Substitutions in a minibinder against a Dysgonomonas YdhG-like protein

The target was the YdhG-like domain-containing protein from Dysgonomonas.

Target sequence: MELRPIDSYFLQHNDHINVCLQFLRQHILNLDENISESWKYEMPFFVYKKQMCCYLWVHKKLNQPYIGIVEGALVNNPALIQEGRARMKILLINPYEDLPMETINDILQQMLAIYKK

Starting minibinder: MKFRKFSEKEKEELLEAAEELYEAGVTAGENYEVAEILVDLESQFGDDPEVKKILKKYSKKRQ

Folding the sequences together gives this model.
């Protein structure tokens, strides 16, 4: 039985990054019954019904996992950074420390509200 | 919830940009401009044959 590309993505990093990404993956999937995961553009995206809302990735320069928020302009939290992005914003996460769950949940709930309206 | 609607001209500009970046060897994970372009194209024009073609190119693994 072969692994799907999305499953392989969550196994290919170091142990701390893999554990962090797998936790975030499951946490996002559990936010709402209408969220599903999809392998798009060689990246793990999460889709609310038919609309892409966020993705998971690893920042190349910082070597940190992050949550990418597609409608970043509509989500307000001081931990989100934009860098050179036009619309999207990201939340960088340190995989070697306790996850900032209050920040993560604030961002994800604001994100989800955009699509549930 | 409504996102900004792109015109046919804007679709063509996004397609041209995506194709140009593809030929330069850029991946969506590597370049957030590409990721935003692809999301916009799929979200609003996902049924268009030219959009399906470029999205498929970016969905293939490269060396």
């Amino acid at each position: 039985m072969e692994l799907r590309p999305i499953d392989s993505y969550f196994l290919q990093h170091n142990d701390h990054i893999n554990v962090c990404l797998q936790f975030l993956r499951q946490h996002i999937l559990n936010l709402d019954e209408n969220i599903s995961e999809s392998w798009k553009y060689e990246m793990p995206f999460f889709v609310y019904k038919k609309q892409m809302c966020c993705y998971l990735w690893v920042h190349k320069k910082l070597n940190q996992p992050y949550i990418g928020i597609v409608e970043g302009a509509l989500v307000n939290n001081p931990a989100l950074i934009q860098e050179g992005r036009a619309r999207m914003k990201i939340l960088l996460i340190n995989p070697y420390e306790d996850l900032p769950m209050e920040t993560i949940n604030d961002i994800l709930q604001q994100m989800l509200a955009i699509y549930k309206k | 919830m409504k996102f900004r609607k792109f015109s046919e001209k804007e679709k063509e500009e996004l397609l041209e940009a995506a194709e140009e970046l593809y030929e330069a060897g850029v991946t969506a994970g590597e370049n957030y401009e590409v990721a935003e372009i692809l999301v916009d194209l799929e979200s609003q024009f996902g049924d268009d044959p030219e959009v399906k073609k470029i999205l498929k190119k970016y969905s293939k693994k490269r060396q």

Every structure described here, and every gain, loss or tie in binding, was computed rather than measured.

1. The first candidate carried Glu36→Arg in the binder's second helix. The glutamate had rested against target loop residues Ala86, Arg87 and Met88 and hydrogen-bonded to their backbone. For this variant, predicted affinity declined, so the starting design remained the incumbent. The arginine reached the target's Val70 backbone and formed a salt bridge with its Glu71, but gave up the loop hydrogen bonds and lay near its positive Arg87. That loop probably favors a carboxylate, which can accept hydrogen bonds from backbone NH groups.

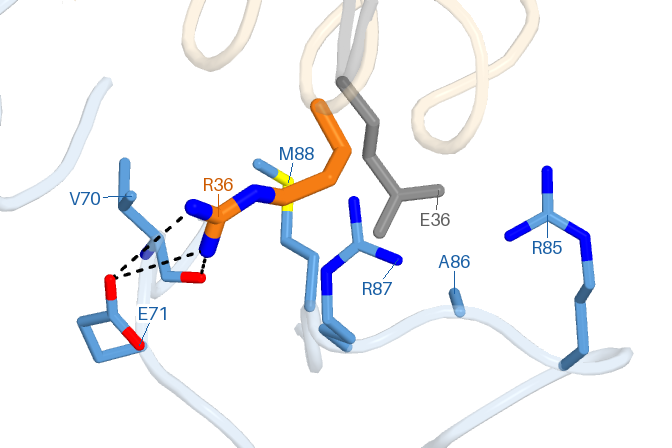
Glu36→Arg, with the old side chain in gray, the new one in orange, and target residues including Val70, Glu71 and Arg87 in blue. The close-ups each come from a single predicted structure, whose polar contacts are dashed; only those that persist from model to model count as bonds in the text.

2. Leu38→Ile changed a second-helix residue that lay against target Tyr41 and hydrogen-bonded to it through the backbone. The variant showed reduced binding in the prediction and was dropped. Isoleucine still touched the tyrosine, but the hydrogen bond disappeared, perhaps because branching close to the backbone disturbed the ring's placement.

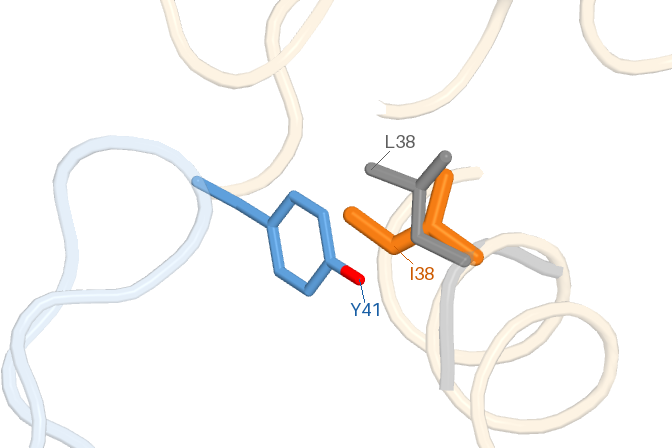
Leu38→Ile beside target Tyr41.

3. Glu42→Lys reversed a charge farther along that helix, where the glutamate had formed a salt bridge with target Lys40, hydrogen-bonded to Tyr41 and leaned on Met52. The substitution appeared to leave predicted affinity far lower, and the incumbent stayed. The variant could not be placed reliably on the target, so repulsion from Lys40 is only a plausible explanation.

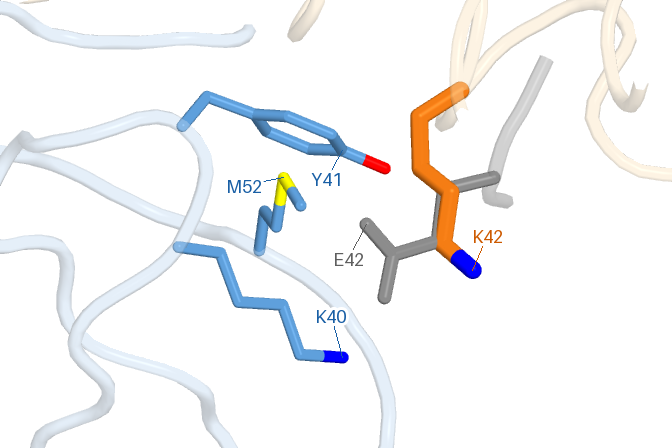
Glu42→Lys with target Lys40, Tyr41 and Met52.

4. Here Phe3→His, Ala28→Ile and Glu42→Asp were examined together. In the binder's loops, Phe3 had touched target Gln51, Glu71 and Tyr115, and Ala28 had grazed target Tyr41 and Met43; Glu42 had paired with target Lys40. Modelled binding was diminished, and none was kept. His3 hydrogen-bonded to target Glu71 and Ile28 met target Tyr41, but Asp42 lost the salt bridge, and binder backbone hydrogen bonds to target Trp57 and Tyr41 vanished. Aspartate may have been too short, though its effect was not isolated.

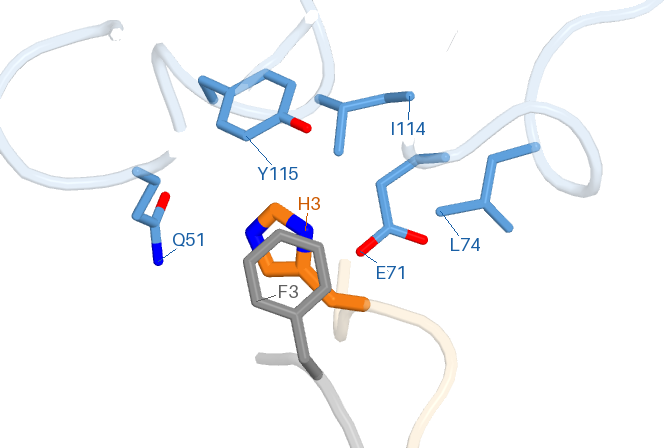
Phe3→His with target Gln51, Glu71, Leu74, Ile114 and Tyr115.

5. Ala28→Leu enlarged the loop alanine that just brushed target Tyr41 and Met43. For this candidate, computed affinity fell, and alanine stayed. Leucine contacted the target's Tyr41 and Glu42, but the binder shifted, losing hydrogen bonds to target Trp57 and Ala86 while gaining contacts near its own N-terminus. The added bulk likely nudged it out of a better seating.

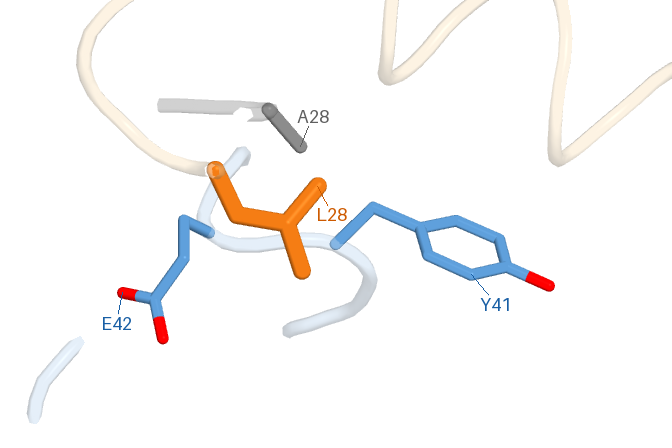
Ala28→Leu near target Tyr41 and Glu42, with the old binder laid onto the new pose.

6. This candidate combined Phe3→Gly, Glu36→Gln and Val39→Leu. Phe3 had lain against target Gln51, Glu71 and Tyr115, Glu36 had held the target's Ala86–Met88 backbone, and Val39 had nestled against target Phe45, Met52 and Met88. The variant showed greatly reduced predicted binding and was discarded. No dependable pose emerged, leaving it unclear whether the lost ring, lost charge or added bulk mattered most.

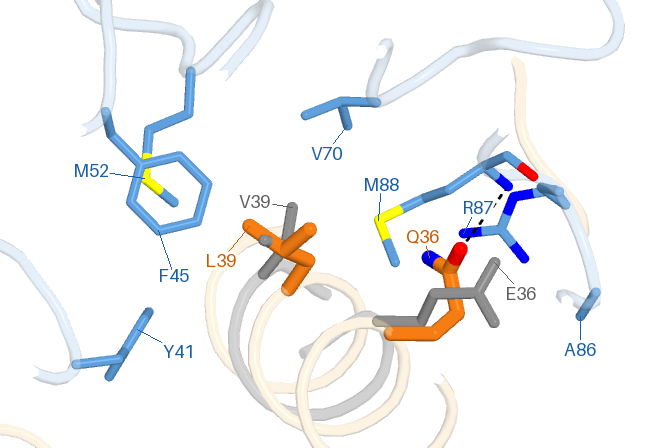
Glu36→Gln and Val39→Leu among target residues including Phe45, Met52, Arg87 and Met88.

7. Lys2→Pro replaced a residue in the binder's N-terminal loop that had no consistent target contact. It seemed to leave modelled affinity higher, and this candidate became the incumbent. Proline only skimmed target Gln51, while the neighboring Phe3 gained contact with target Ile114. Proline restricts backbone motion, so it may have steadied the loop.

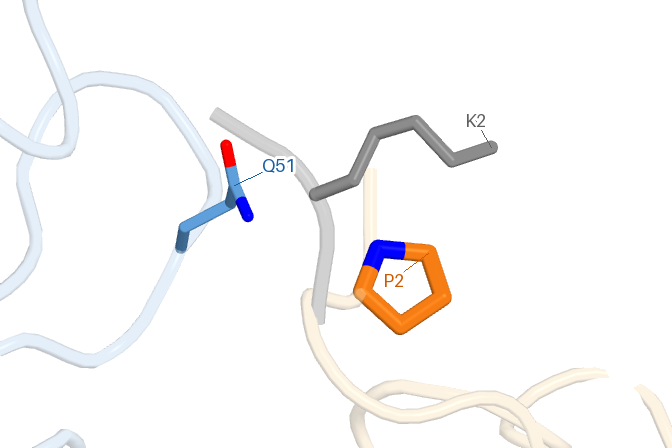
Lys2→Pro near target Gln51, with the old binder laid onto the new pose.

8. Arg4→Tyr, Glu36→Tyr and Leu38→Asp were examined next. Loop residue Arg4 had sat near the like-charged target Arg87, Glu36 had bonded to the target's loop backbone, and Leu38 had covered target Tyr41. Predicted binding was sharply diminished, and the incumbent stood. There was no trustworthy pose to inspect, but earlier results at positions 36 and 38 made both substitutions suspects.

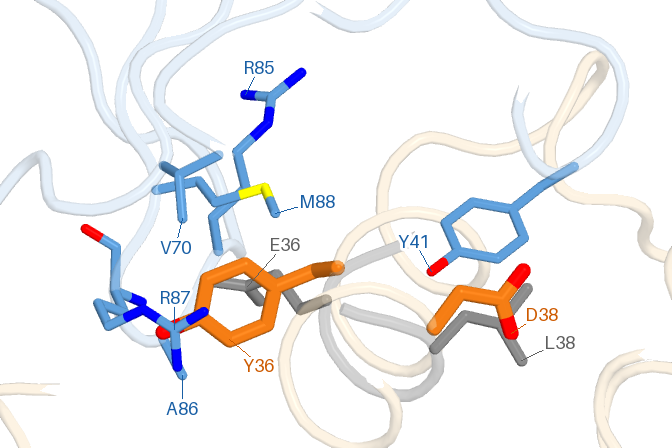
Glu36→Tyr and Leu38→Asp laid onto the earlier design's pose, with target residues including Tyr41 and Arg85–Met88.

9. Arg4→Lys, Val26→Ala and Glu30→Asn all fell in binder loops. Arg4 had been close to target Arg87, Val26 had no lasting contact, and Glu30 had grazed target Lys60. For this variant, predicted affinity improved, and all three were carried forward with Pro2. None of the new residues touched the target consistently, so the contacts explained little. Reduced repulsion from Arg87 was possible, but no single substitution could be credited.

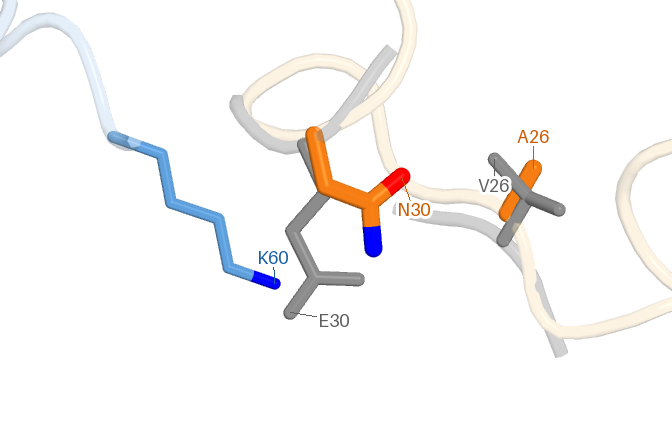
Glu30→Asn and Val26→Ala, shown with target Lys60.

10. Glu42→Asn put a shorter, neutral side chain where glutamate had engaged target Lys40, Tyr41 and Met52. The variant showed much weaker computed binding and was set aside. Asparagine retained only the Met52 contact, and binder Leu38 also lost its backbone hydrogen bond to target Tyr41. Together with the lysine and aspartate candidates, this suggested that the site needed both negative charge and reach.

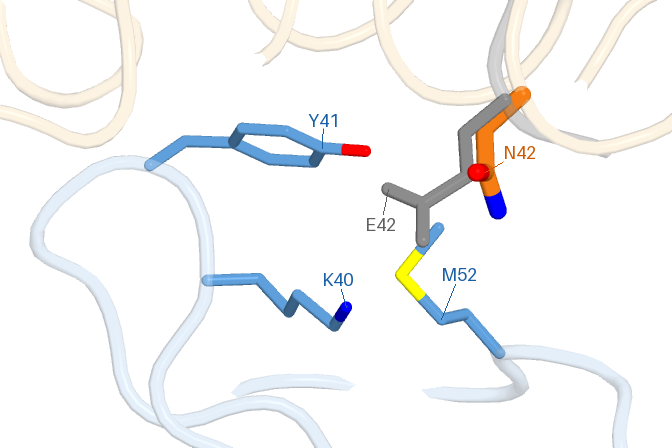
Glu42→Asn with target Lys40, Tyr41 and Met52.

11. Ala35→Leu enlarged a second-helix residue that scarcely reached target Met88. It appeared to leave predicted affinity higher and joined the incumbent. Leucine settled against target Met43, Phe45, Tyr55 and Met88, and binder Ala28 now rested on target Tyr41. The leucine probably filled a hydrophobic hollow that alanine had left open.

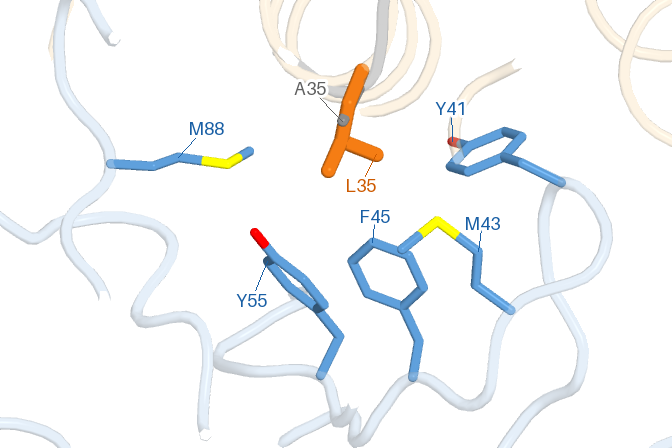
Ala35→Leu among target Tyr41, Met43, Phe45, Tyr55 and Met88.

12. Here the substitutions were Met1→Ala, Glu36→Arg and Leu38→Pro. Met1 had lightly touched target Gln51, Glu36 had gripped the target's Arg85–Met88 loop, and Leu38 had lain against target Tyr41. Modelled binding was greatly diminished, and the incumbent was retained. No reliable pose was found. Arg36 had already been unfavorable alone, and a proline within the helix likely added to the damage.

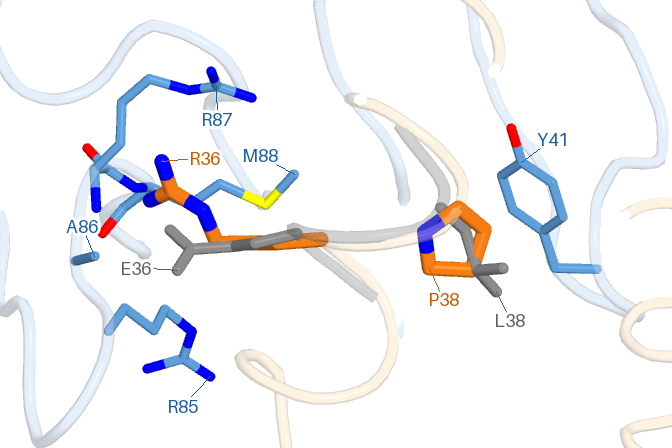
Glu36→Arg and Leu38→Pro laid onto the earlier design's pose, with target Tyr41 and Arg85–Met88.

13. Phe3→Val removed a ring that by then contacted target Glu71, Leu74, Ile114 and Tyr115. For this variant, expected affinity held about steady, so the incumbent kept Phe3. Valine merely brushed target Glu71, suggesting that the ring's contacts gave little net benefit.

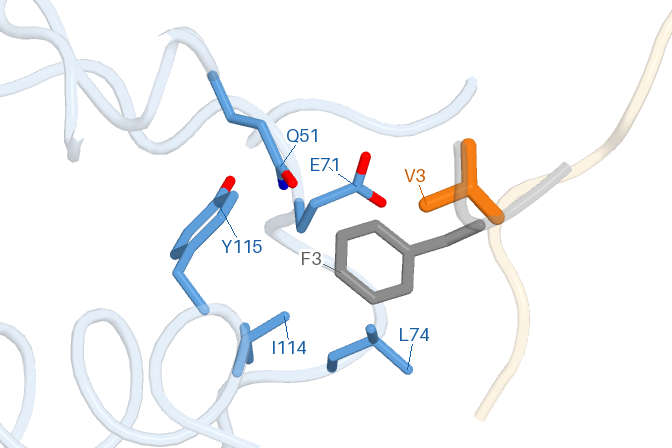
Phe3→Val with target Gln51, Glu71, Leu74, Ile114 and Tyr115.

14. Phe3→Met offered a flexible side chain to the same target patch around Leu74 and Tyr115. The variant showed essentially unchanged predicted binding and was not adopted. Methionine rested only on target Glu71, again pointing to a tolerant position.

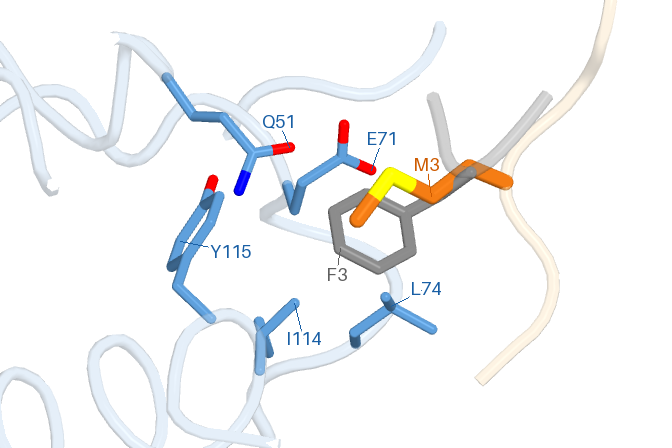
Phe3→Met with target Gln51, Glu71, Leu74, Ile114 and Tyr115.

15. Glu36→Trp placed a large aromatic where glutamate had hydrogen-bonded to the backbone of target Ala86, Arg87 and Met88. It seemed to leave computed affinity lower, and glutamate stayed. Tryptophan hardly touched the loop, and binder Tyr32 traded its hydrogen bond to target Gly84 for one to Glu83. As with arginine, bulk apparently could not replace hydrogen-bond acceptors.

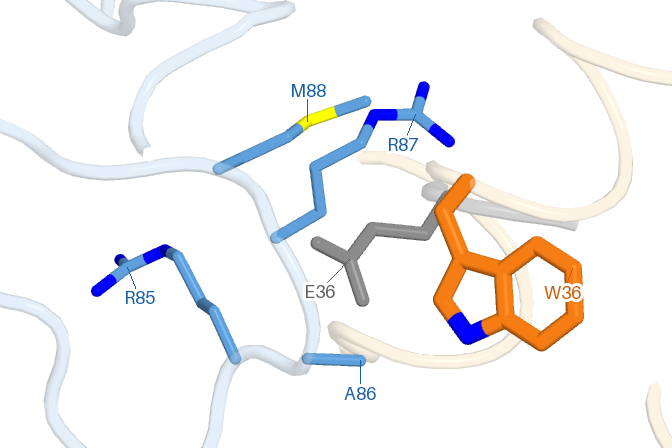
Glu36→Trp beside target Arg85, Ala86, Arg87 and Met88.

16. Ser43→Arg was examined in the second helix, where serine had made only glancing contact with target Met52. Predicted binding was largely unaffected, and the incumbent remained. Arginine formed a salt bridge with target Glu71 but also approached target Arg87, so attraction and repulsion may have cancelled.

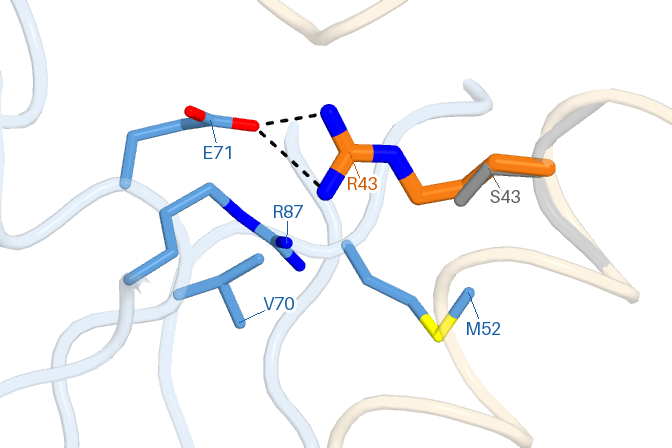
Ser43→Arg with target Met52, Val70, Glu71 and Arg87.

The best design was candidate 11, carrying Lys2→Pro, Arg4→Lys, Val26→Ala, Glu30→Asn and Ala35→Leu. It was predicted to bind far better than the start, with a confidently modelled interface.

Final sequence: MPFKKFSEKEKEELLEAAEELYEAGATAGNNYEVLEILVDLESQFGDDPEVKKILKKYSKKRQ

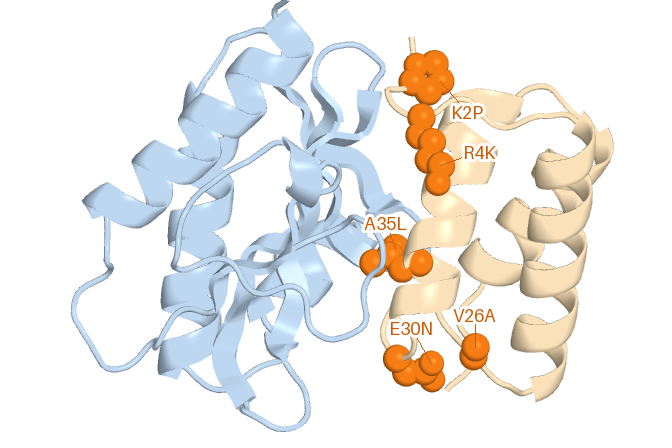
The final complex, with the target in pale blue, the binder in pale orange and the side chains that differ from the start as orange spheres.

For this target, the predictions favored a helix with a hydrophobic face and two glutamates: Glu36 to hydrogen-bond to the target's Ala86–Met88 backbone, and Glu42 to reach its Lys40 and Tyr41. They preferred leucine at binder position 35, against target Met43, Phe45, Tyr55 and Met88, and at position 38, against target Tyr41. Other contacts were never tested individually: binder Val39 in the hydrophobic patch, Asp40 with target Arg87, Tyr32 along target Glu83–Arg85, Gly29 with target Trp57, and Leu55 on target Tyr41.

Outside that helix, the predictions favored proline at binder position 2 and the Lys4, Ala26 and Asn30 group, while position 3 accepted phenylalanine, valine or methionine about equally. They argued against replacing either key glutamate, disturbing Leu38 or enlarging Ala28, and showed no gain from adding positive charge near target Arg87.